The target is a DUF4367 domain-containing protein from Bacillales.

Target sequence: MEMKSEKGEVLAILNINSCQEEHDLDSVIQSLEPGMGKGIYMAEEKKITQQTNYEAVKWLKGLDELKAQLPLWEPVFPGNAEIMDIHAYYGFDNLTQEEIDEMSAESEATGKNVVRDLKPNDTLIGLNMIFRKGETRFEFRIFGTTKSRVHVSDIEQHTIDNLMIRANEAVYIGDSDKQQLIWAELGPKLGKALQYEILAEHSSREYLISIAESLQG

Starting binder sequence: GKTKLVHHEEIVIDLDSDDNQIFEYDKTGLTLEFDAKNKTLAFYDNGDGDIDDDDSENVILFIVVVYRKEIDDDGNEYLVIDLFIFRFLL

The predicted pose of the binder on its target:
Amino acid sequence: MEMKSEKGEVLAILNINSCQEEHDLDSVIQSLEPGMGKGIYMAEEKKITQQTNYEAVKWLKGLDELKAQLPLWEPVFPGNAEIMDIHAYYGFDNLTQEEIDEMSAESEATGKNVVRDLKPNDTLIGLNMIFRKGETRFEFRIFGTTKSRVHVSDIEQHTIDNLMIRANEAVYIGDSDKQQLIWAELGPKLGKALQYEILAEHSSREYLISIAESLQG
Amino acid sequence: GKTKLVHHEEIVIDLDSDDNQIFEYDKTGLTLEFDAKNKTLAFYDNGDGDIDDDDSENVILFIVVVYRKEIDDDGNEYLVIDLFIFRFLL
């Protein structure tokens, strides 16, 4: 009988400019390092607002540290390239109702916003890897998710090209300095998508395509 | 299963406007909302994309956003967004 006119689940919130510094939101954003997430009880609105959840980051010595997680993803990796760095991204636990109630009570007592750190968990969200191939380096990213995801590109003067990569529609975004190739594949598990990104500097569209065509399981 | 580009659009948002702006993509279930007060662009997935009646499966979207700010001859600021919506074909 009740109809909800909700917009749905929040995938992402982009902060477009520092013009909003008169609220303390900017200070919370500035305090967020990679691997941190914060929940905010906004005193004026009397509501919980989560400032974008961030994945925890862990440096790995090798892919064998992910032996339990990777089989669930069945990812592919660049062939004939040397791994230089591996960063794993992990998720965060939601605030519990008890935590929310505590934040609300504190905010009512002080008249101020209340901030809490989100607790990281062991759910693998993504990998960021640096590869070397000959004299060049490239970044290779895999994100695994059961939910829709937003990717934001910071290339300002760009050429955008639609193409096919591994039988999937893909987008290339590049300028003279940075090049990105982005696509996604349905993983073997129901409800999982693997998002792939290849990033390089001072490279070319054709080079990134060649890397994507070299991927092996 | 493959991905398919189901929407590509250039969106222009007047950053000097006091009005919120909402962009709804019924076929994918994606909604974008520009909050003029806070200067934020939020992405919502309502899960109700207009899909043929294989309704037992989740719709998974992969969204790519490329944006920039532009200033016109009168000094007005705009956010120009290239929006790509990809959907997994199950």

All structures and binding effects described here are computed, not measured.

## Round 1: Two isoleucines

What happens when the binder takes Leu61→Ile in strand 5 and Leu90→Ile at its tail?

Prediction: Predicted binding is essentially unchanged, so the starting design stays. Ile61 keeps a backbone hydrogen bond to target Ser148 and now packs against it, but loses backbone pairing with target Arg149. Either side chain at position 90 only grazes target Leu186.

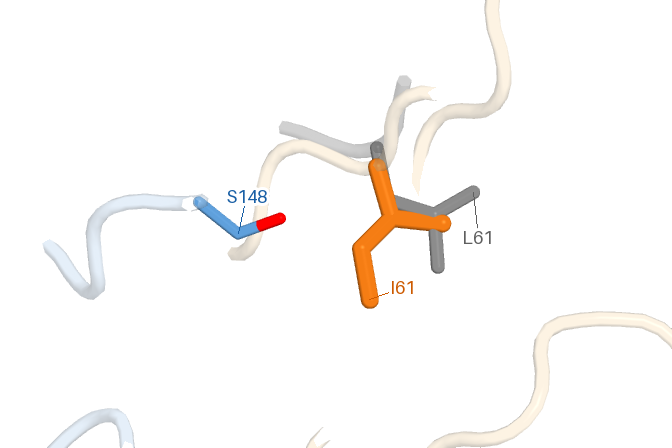
Leu61→Ile beside target Ser148, with the old side chain gray, the new one orange and the target blue. In every panel, a dashed line is a polar contact in that particular model; only those that persist from model to model count as bonds in the text.

## Round 2: Positions 3 and 43

How does Thr3→Trp in the opening loop fare alongside Phe43→Ile in strand 4?

Prediction: The pair greatly reduces predicted binding, and the binder cannot be placed reliably. Originally, Thr3 hydrogen-bonds to target Asn168 and Ala184, while Phe43 rests on target Ala12, Leu14 and Val150. This round cannot separate the two effects.

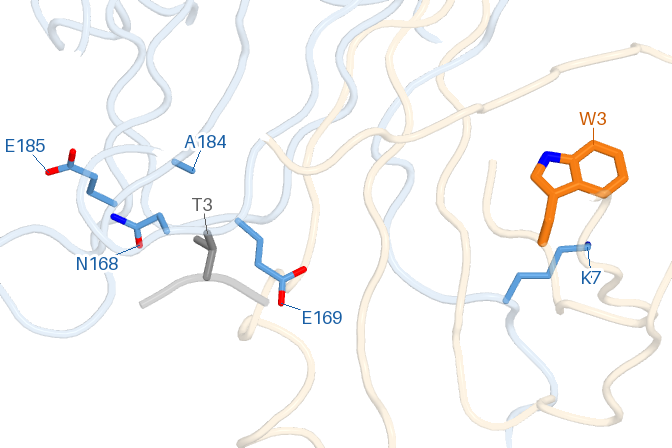
Thr3→Trp laid onto the earlier pose, near target Asn168, Glu169 and Ala184.

## Round 3: Two charges

What if Glu33→Gln in strand 3 and Lys37→Thr in the next loop each remove a charge?

Prediction: Predicted binding is sharply reduced, with no trustworthy complex. Glu33 forms a salt bridge with target Lys7, whereas Lys37 hardly reaches target Gln20. Losing the bridge is the likelier cause, though neither replacement is tested alone.

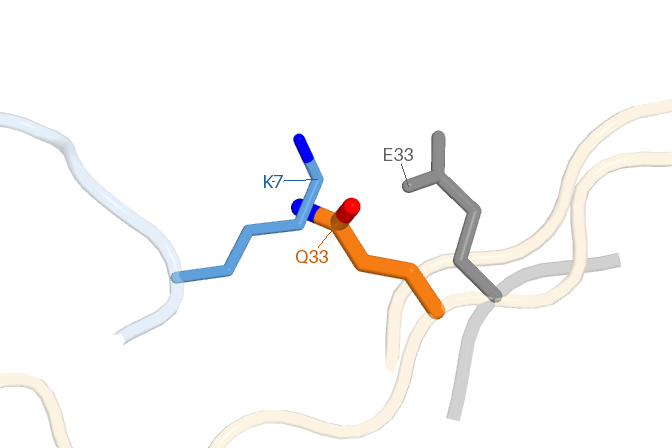
Glu33→Gln laid onto the earlier pose, near target Lys7.

## Round 4: Position 43

What does Phe43→Ile do by itself?

Prediction: Alone, it greatly reduces predicted binding and leaves the pose uncertain. Phe43 pairs its backbone with target Leu11 and Ala12 and packs against target Ala12, Leu14 and Val150. In this version of the binder, the ring may help seat strand 4.

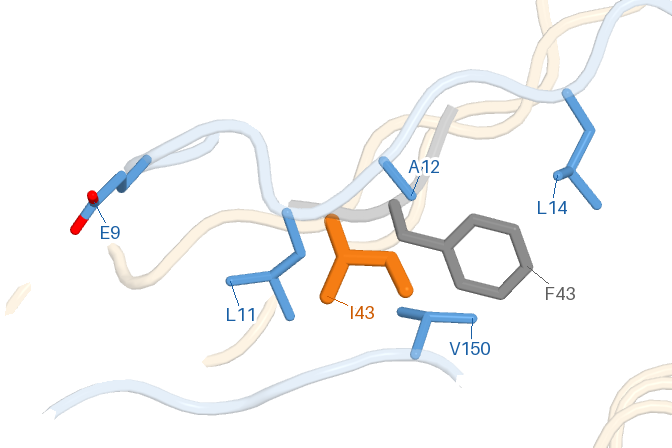
Phe43→Ile laid onto the earlier pose, near target Ala12, Leu14 and Val150.

## Round 5: Two phenylalanines

What comes of adding rings through Leu41→Phe in strand 4 and Leu90→Phe at the tail?

Prediction: Predicted binding stays about level, and neither is kept. Phe41 retains backbone pairing with target Leu14 but stops packing against it, while Phe90 gains packing on target Leu186 and Gly191. These changes may cancel.

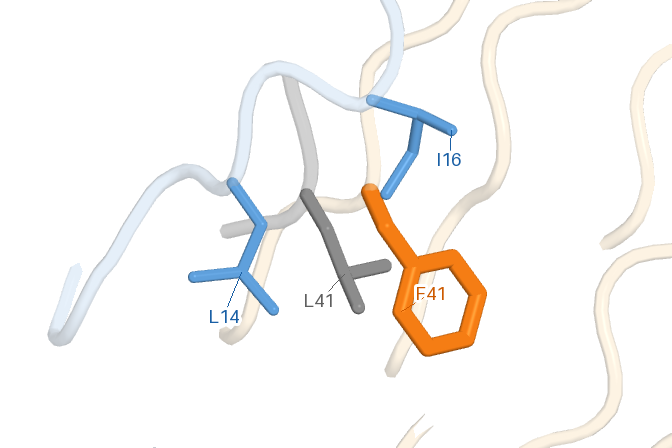
Leu41→Phe beside target Leu14 and Ile16.

## Round 6: Position 64

How does strand 5 respond to Val64→Ser?

Prediction: Predicted binding is reduced. Valine lies against target His151 and Ile182, which serine scarcely reaches, and binder Phe62 also loses its contact with that isoleucine. A small polar group probably covers this patch less well.

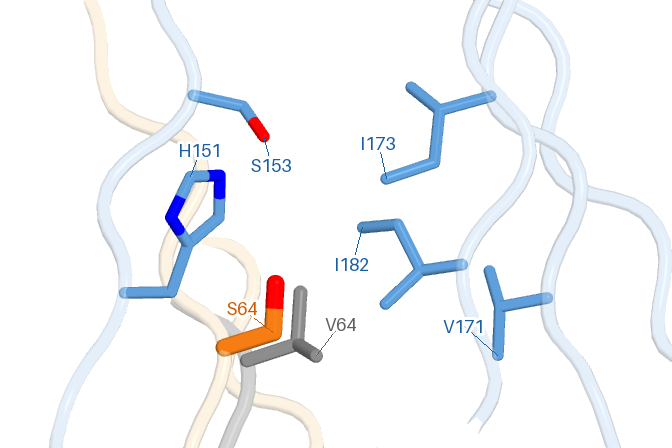
Val64→Ser near target His151 and Ile182.

## Round 7: Position 44

What follows when Tyr44→Phe removes a hydroxyl from strand 4?

Prediction: Predicted binding is strongly reduced, and no dependable pose emerges. Tyr44 packs against target Lys7 and Val10 but shows no hydrogen bond to the target, so its contacts do not explain the hydroxyl's importance.

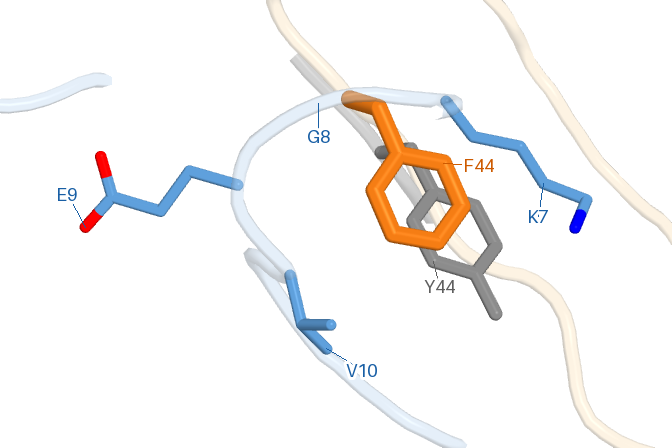
Tyr44→Phe laid onto the earlier pose, near target Lys7 and Val10.

## Round 8: Position 39

What is the effect of Lys39→Ala in strand 4?

Prediction: The replacement greatly reduces predicted binding, leaving the binder's placement in doubt. Lys39 pairs its backbone with target Ile16 and leans on target Gln20. Alanine could offer the same backbone, which suggests that lysine's length or charge matters.

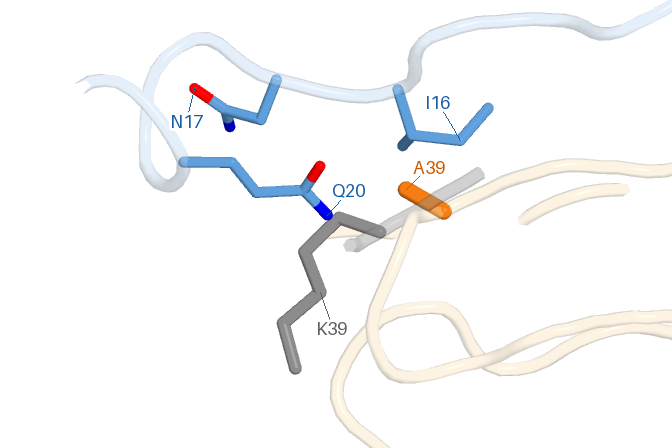
Lys39→Ala laid onto the earlier pose, near target Ile16, Asn17 and Gln20.

## Round 9: Positions 39 and 41

And what about Lys39→Gln with Leu41→Tyr on the same strand?

Prediction: Again predicted binding is heavily reduced, without a reliable structure. Glutamine removes the charge near target Gln20, and tyrosine puts a bulky polar ring where leucine meets target Leu14. Either could be responsible.

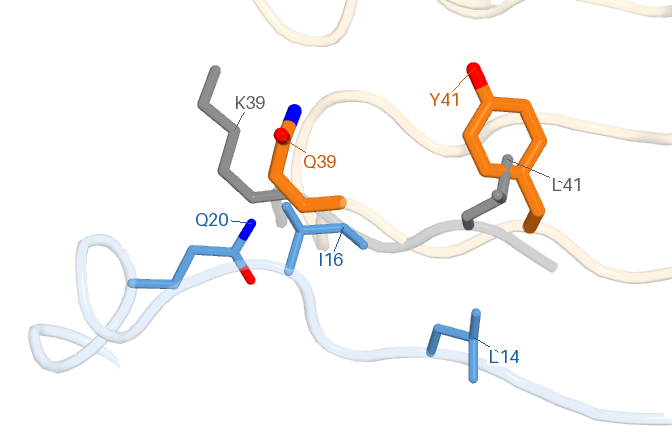
Lys39→Gln and Leu41→Tyr laid onto the earlier pose, near target Leu14, Ile16 and Gln20.

## Round 10: Positions 8 and 88

How do His8→Gln in strand 1 and Phe88→Ile in strand 6 fare together?

Prediction: Predicted binding is improved, making this the best design so far. His8 has no steady partner, whereas Gln8 hydrogen-bonds to target Asn162. Ile88 preserves the ring's contacts with target Ala184 and Ala193, and elsewhere binder Ile60 gains packing on target Lys147. The new hydrogen bond plausibly helps, but the credit belongs to the pair.

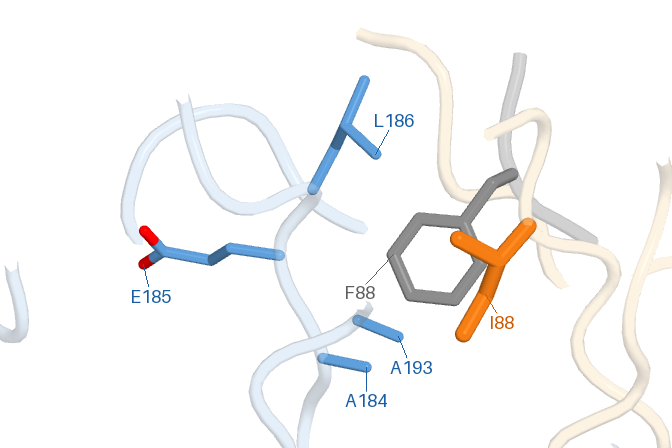
Phe88→Ile beside target Ala184, Leu186 and Ala193.

## Round 11: Position 43 again

With Gln8 and Ile88 in the binder, what does Phe43→Ile do?

Prediction: This time it improves predicted binding and is carried forward. Ile43 keeps backbone pairing with target Leu11 and Ala12, though its packing narrows to target Val150. Elsewhere, binder Thr3 gains backbone hydrogen bonds to target Asn168 and Glu169, and binder Arg68 bonds to target His158. The local contacts do not explain the reversal from round 4, which appears to depend on the surrounding sequence.

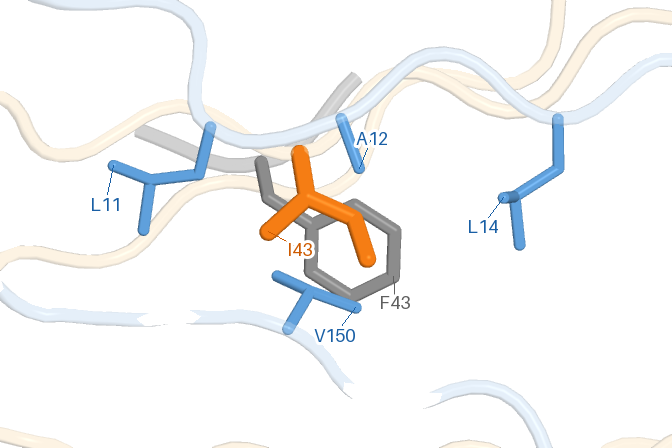
Phe43→Ile beside target Leu11, Ala12, Leu14 and Val150.

## Round 12: Position 88

What happens when Ile88→Trp enlarges this strand 6 side chain?

Prediction: Against the best design so far, predicted binding is greatly reduced. Tryptophan still touches target Leu186 but trades target Ala184 for Glu185. Since both phenylalanine and isoleucine reach that alanine, the indole may be too large to settle there.

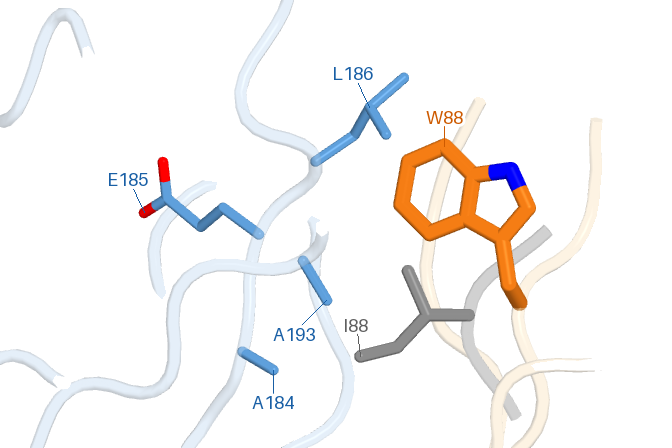
Ile88→Trp beside target Ala184, Glu185 and Leu186.

## Round 13: Position 39 again

How does Lys39→Arg, which keeps the positive charge, compare?

Prediction: Predicted binding is reduced. Both residues pair with the backbone of target Ile16 and pack against target Asn17, so these contacts offer no explanation. Charge alone seems insufficient to stand in for lysine.

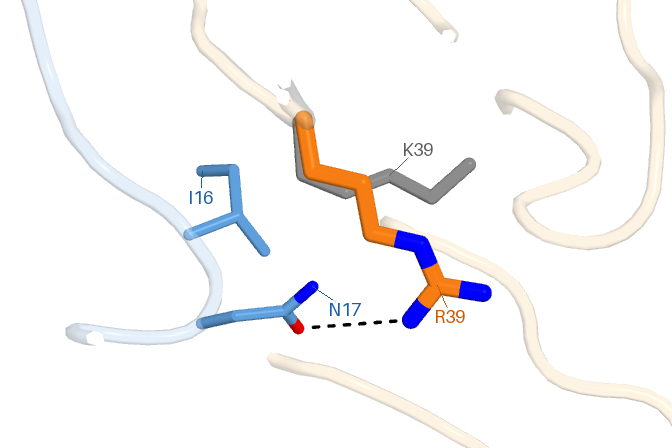
Lys39→Arg beside target Ile16 and Asn17.

## Round 14: Positions 5 and 30

What results from Leu5→Val in strand 1 with Leu30→Gln in strand 3?

Prediction: Together they sharply reduce predicted binding, and the complex becomes uncertain. Leu5 lies against target Glu169, while Leu30 only brushes target Leu11. Valine may fall short, or glutamine may unsettle the binder's own fold.

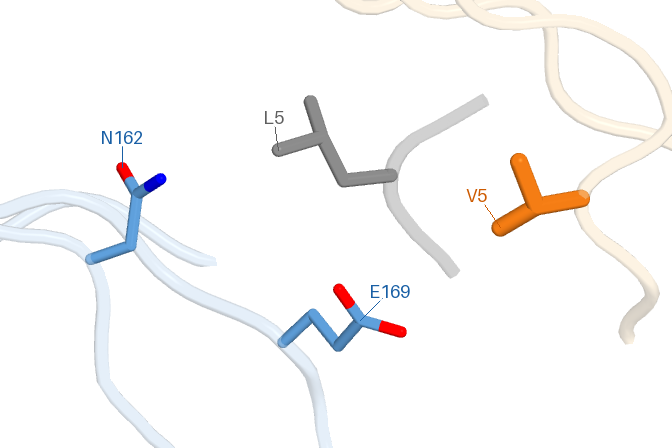
Leu5→Val laid onto the earlier pose, near target Asn162 and Glu169.

## Round 15: Positions 61 and 84

What about Leu61→Phe in strand 5 with Phe84→Arg in strand 6?

Prediction: Predicted binding is improved, and both join the best design so far. Phe61 keeps the backbone bonds to target Ser148 and Arg149. Arg84 gives up target Val171, holds onto Ile160 and adds a hydrogen bond to Asn162, while binder Val64 picks up the valine contact. Arginine's long stem and polar tip may suit this mixed surface, although its effect is not isolated.

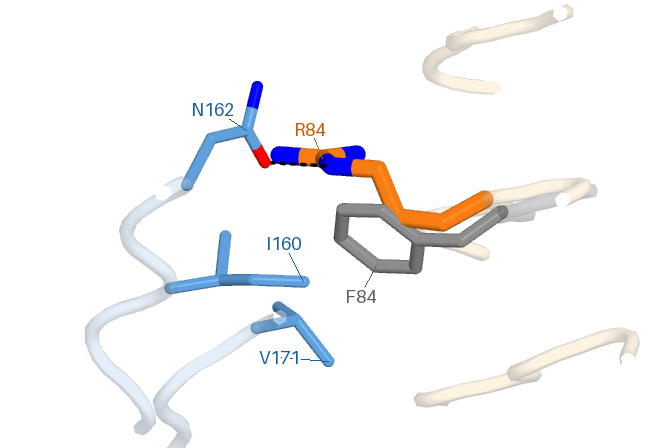
Phe84→Arg beside target Ile160, Asn162 and Val171.

## Round 16: Positions 65 and 69

How does strand 5 take Val65→Leu and Lys69→Gln?

Prediction: There is little change in predicted binding, and neither is retained. Leu65 keeps backbone pairing with target His151 and Ser153 and now reaches target Leu14. Gln69 loses lysine's hydrogen bond to target Asn17, possibly offsetting that gain.

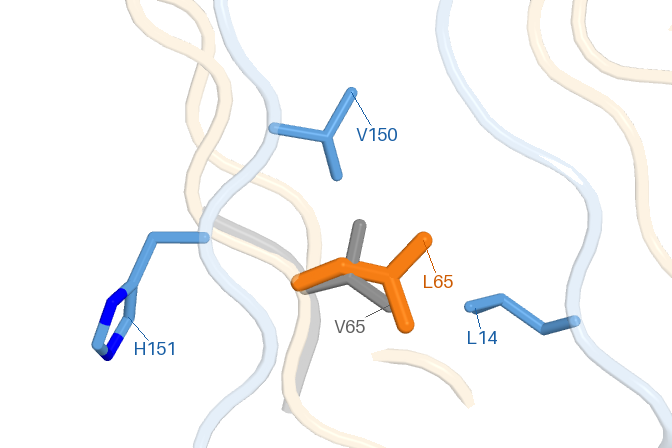
Val65→Leu beside target Leu14, Val150 and His151.

## Round 17: Position 90

What if Leu90→Asn makes the tail polar?

Prediction: This replacement reduces predicted binding. In the best design so far, Leu90 nestles against target Thr146, Gly191, Lys192 and Ala193. Asparagine shifts to target Leu186 and Leu190, suggesting that the original site prefers a nonpolar side chain.

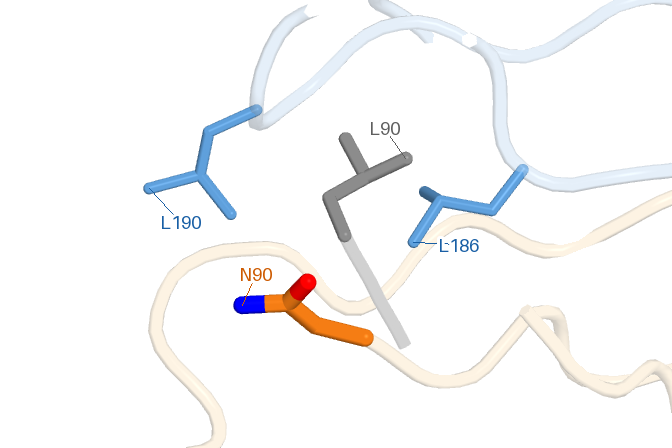
Leu90→Asn near target Leu186 and Leu190, with the old binder laid onto the new pose.

## Round 18: Positions 34 and 90

What do Phe34→Leu in strand 3 and Leu90→Glu at the tail produce?

Prediction: Predicted binding is reduced. Leu34 maintains the contact with target Ile16, but Glu90 leaves leucine's site and packs only against target Leu186. The resemblance to round 17 implicates the tail, though position 34 may contribute.

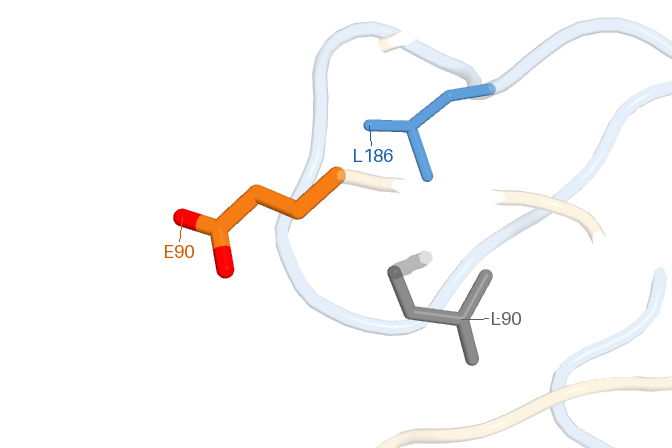
Leu90→Glu near target Leu186, with the old binder laid onto the new pose.

## The overall best design

The round 15 design ranks highest, with predicted binding greatly improved over the start. It carries His8→Gln, Phe43→Ile, Leu61→Phe, Phe84→Arg and Phe88→Ile.

Final sequence: GKTKLVHQEEIVIDLDSDDNQIFEYDKTGLTLEFDAKNKTLAIYDNGDGDIDDDDSENVIFFIVVVYRKEIDDDGNEYLVIDLRIFRILL

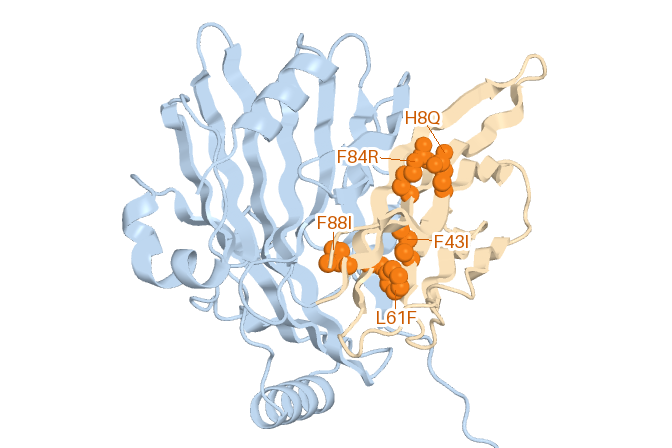
The final complex, with the target pale blue, the binder pale orange and side chains that differ from the start as orange spheres.

## What this target wants

The predictions favor a binder that pairs backbones along two target edges: strand 4 with target Glu9 to Ile16, and strand 5 with target Arg149 to Ser153. Around the first, they favor lysine at binder position 39, tyrosine at 44 and probably an acid at 33 facing target Lys7. Position 43 takes a hydrophobic side chain against target Val150, with isoleucine preferred only once binder Gln8 and Ile88 are present.

Elsewhere they favor moderately sized nonpolar side chains at binder positions 64, 88 and 90. Hydrogen bonds from positions 8 and 84 to target Asn162 accompany improvements, though each arrives with another replacement. The predictions argue against serine at 64, tryptophan at 88, polar residues at 90, and assuming that conservative replacements such as Tyr44→Phe or Lys39→Arg are harmless.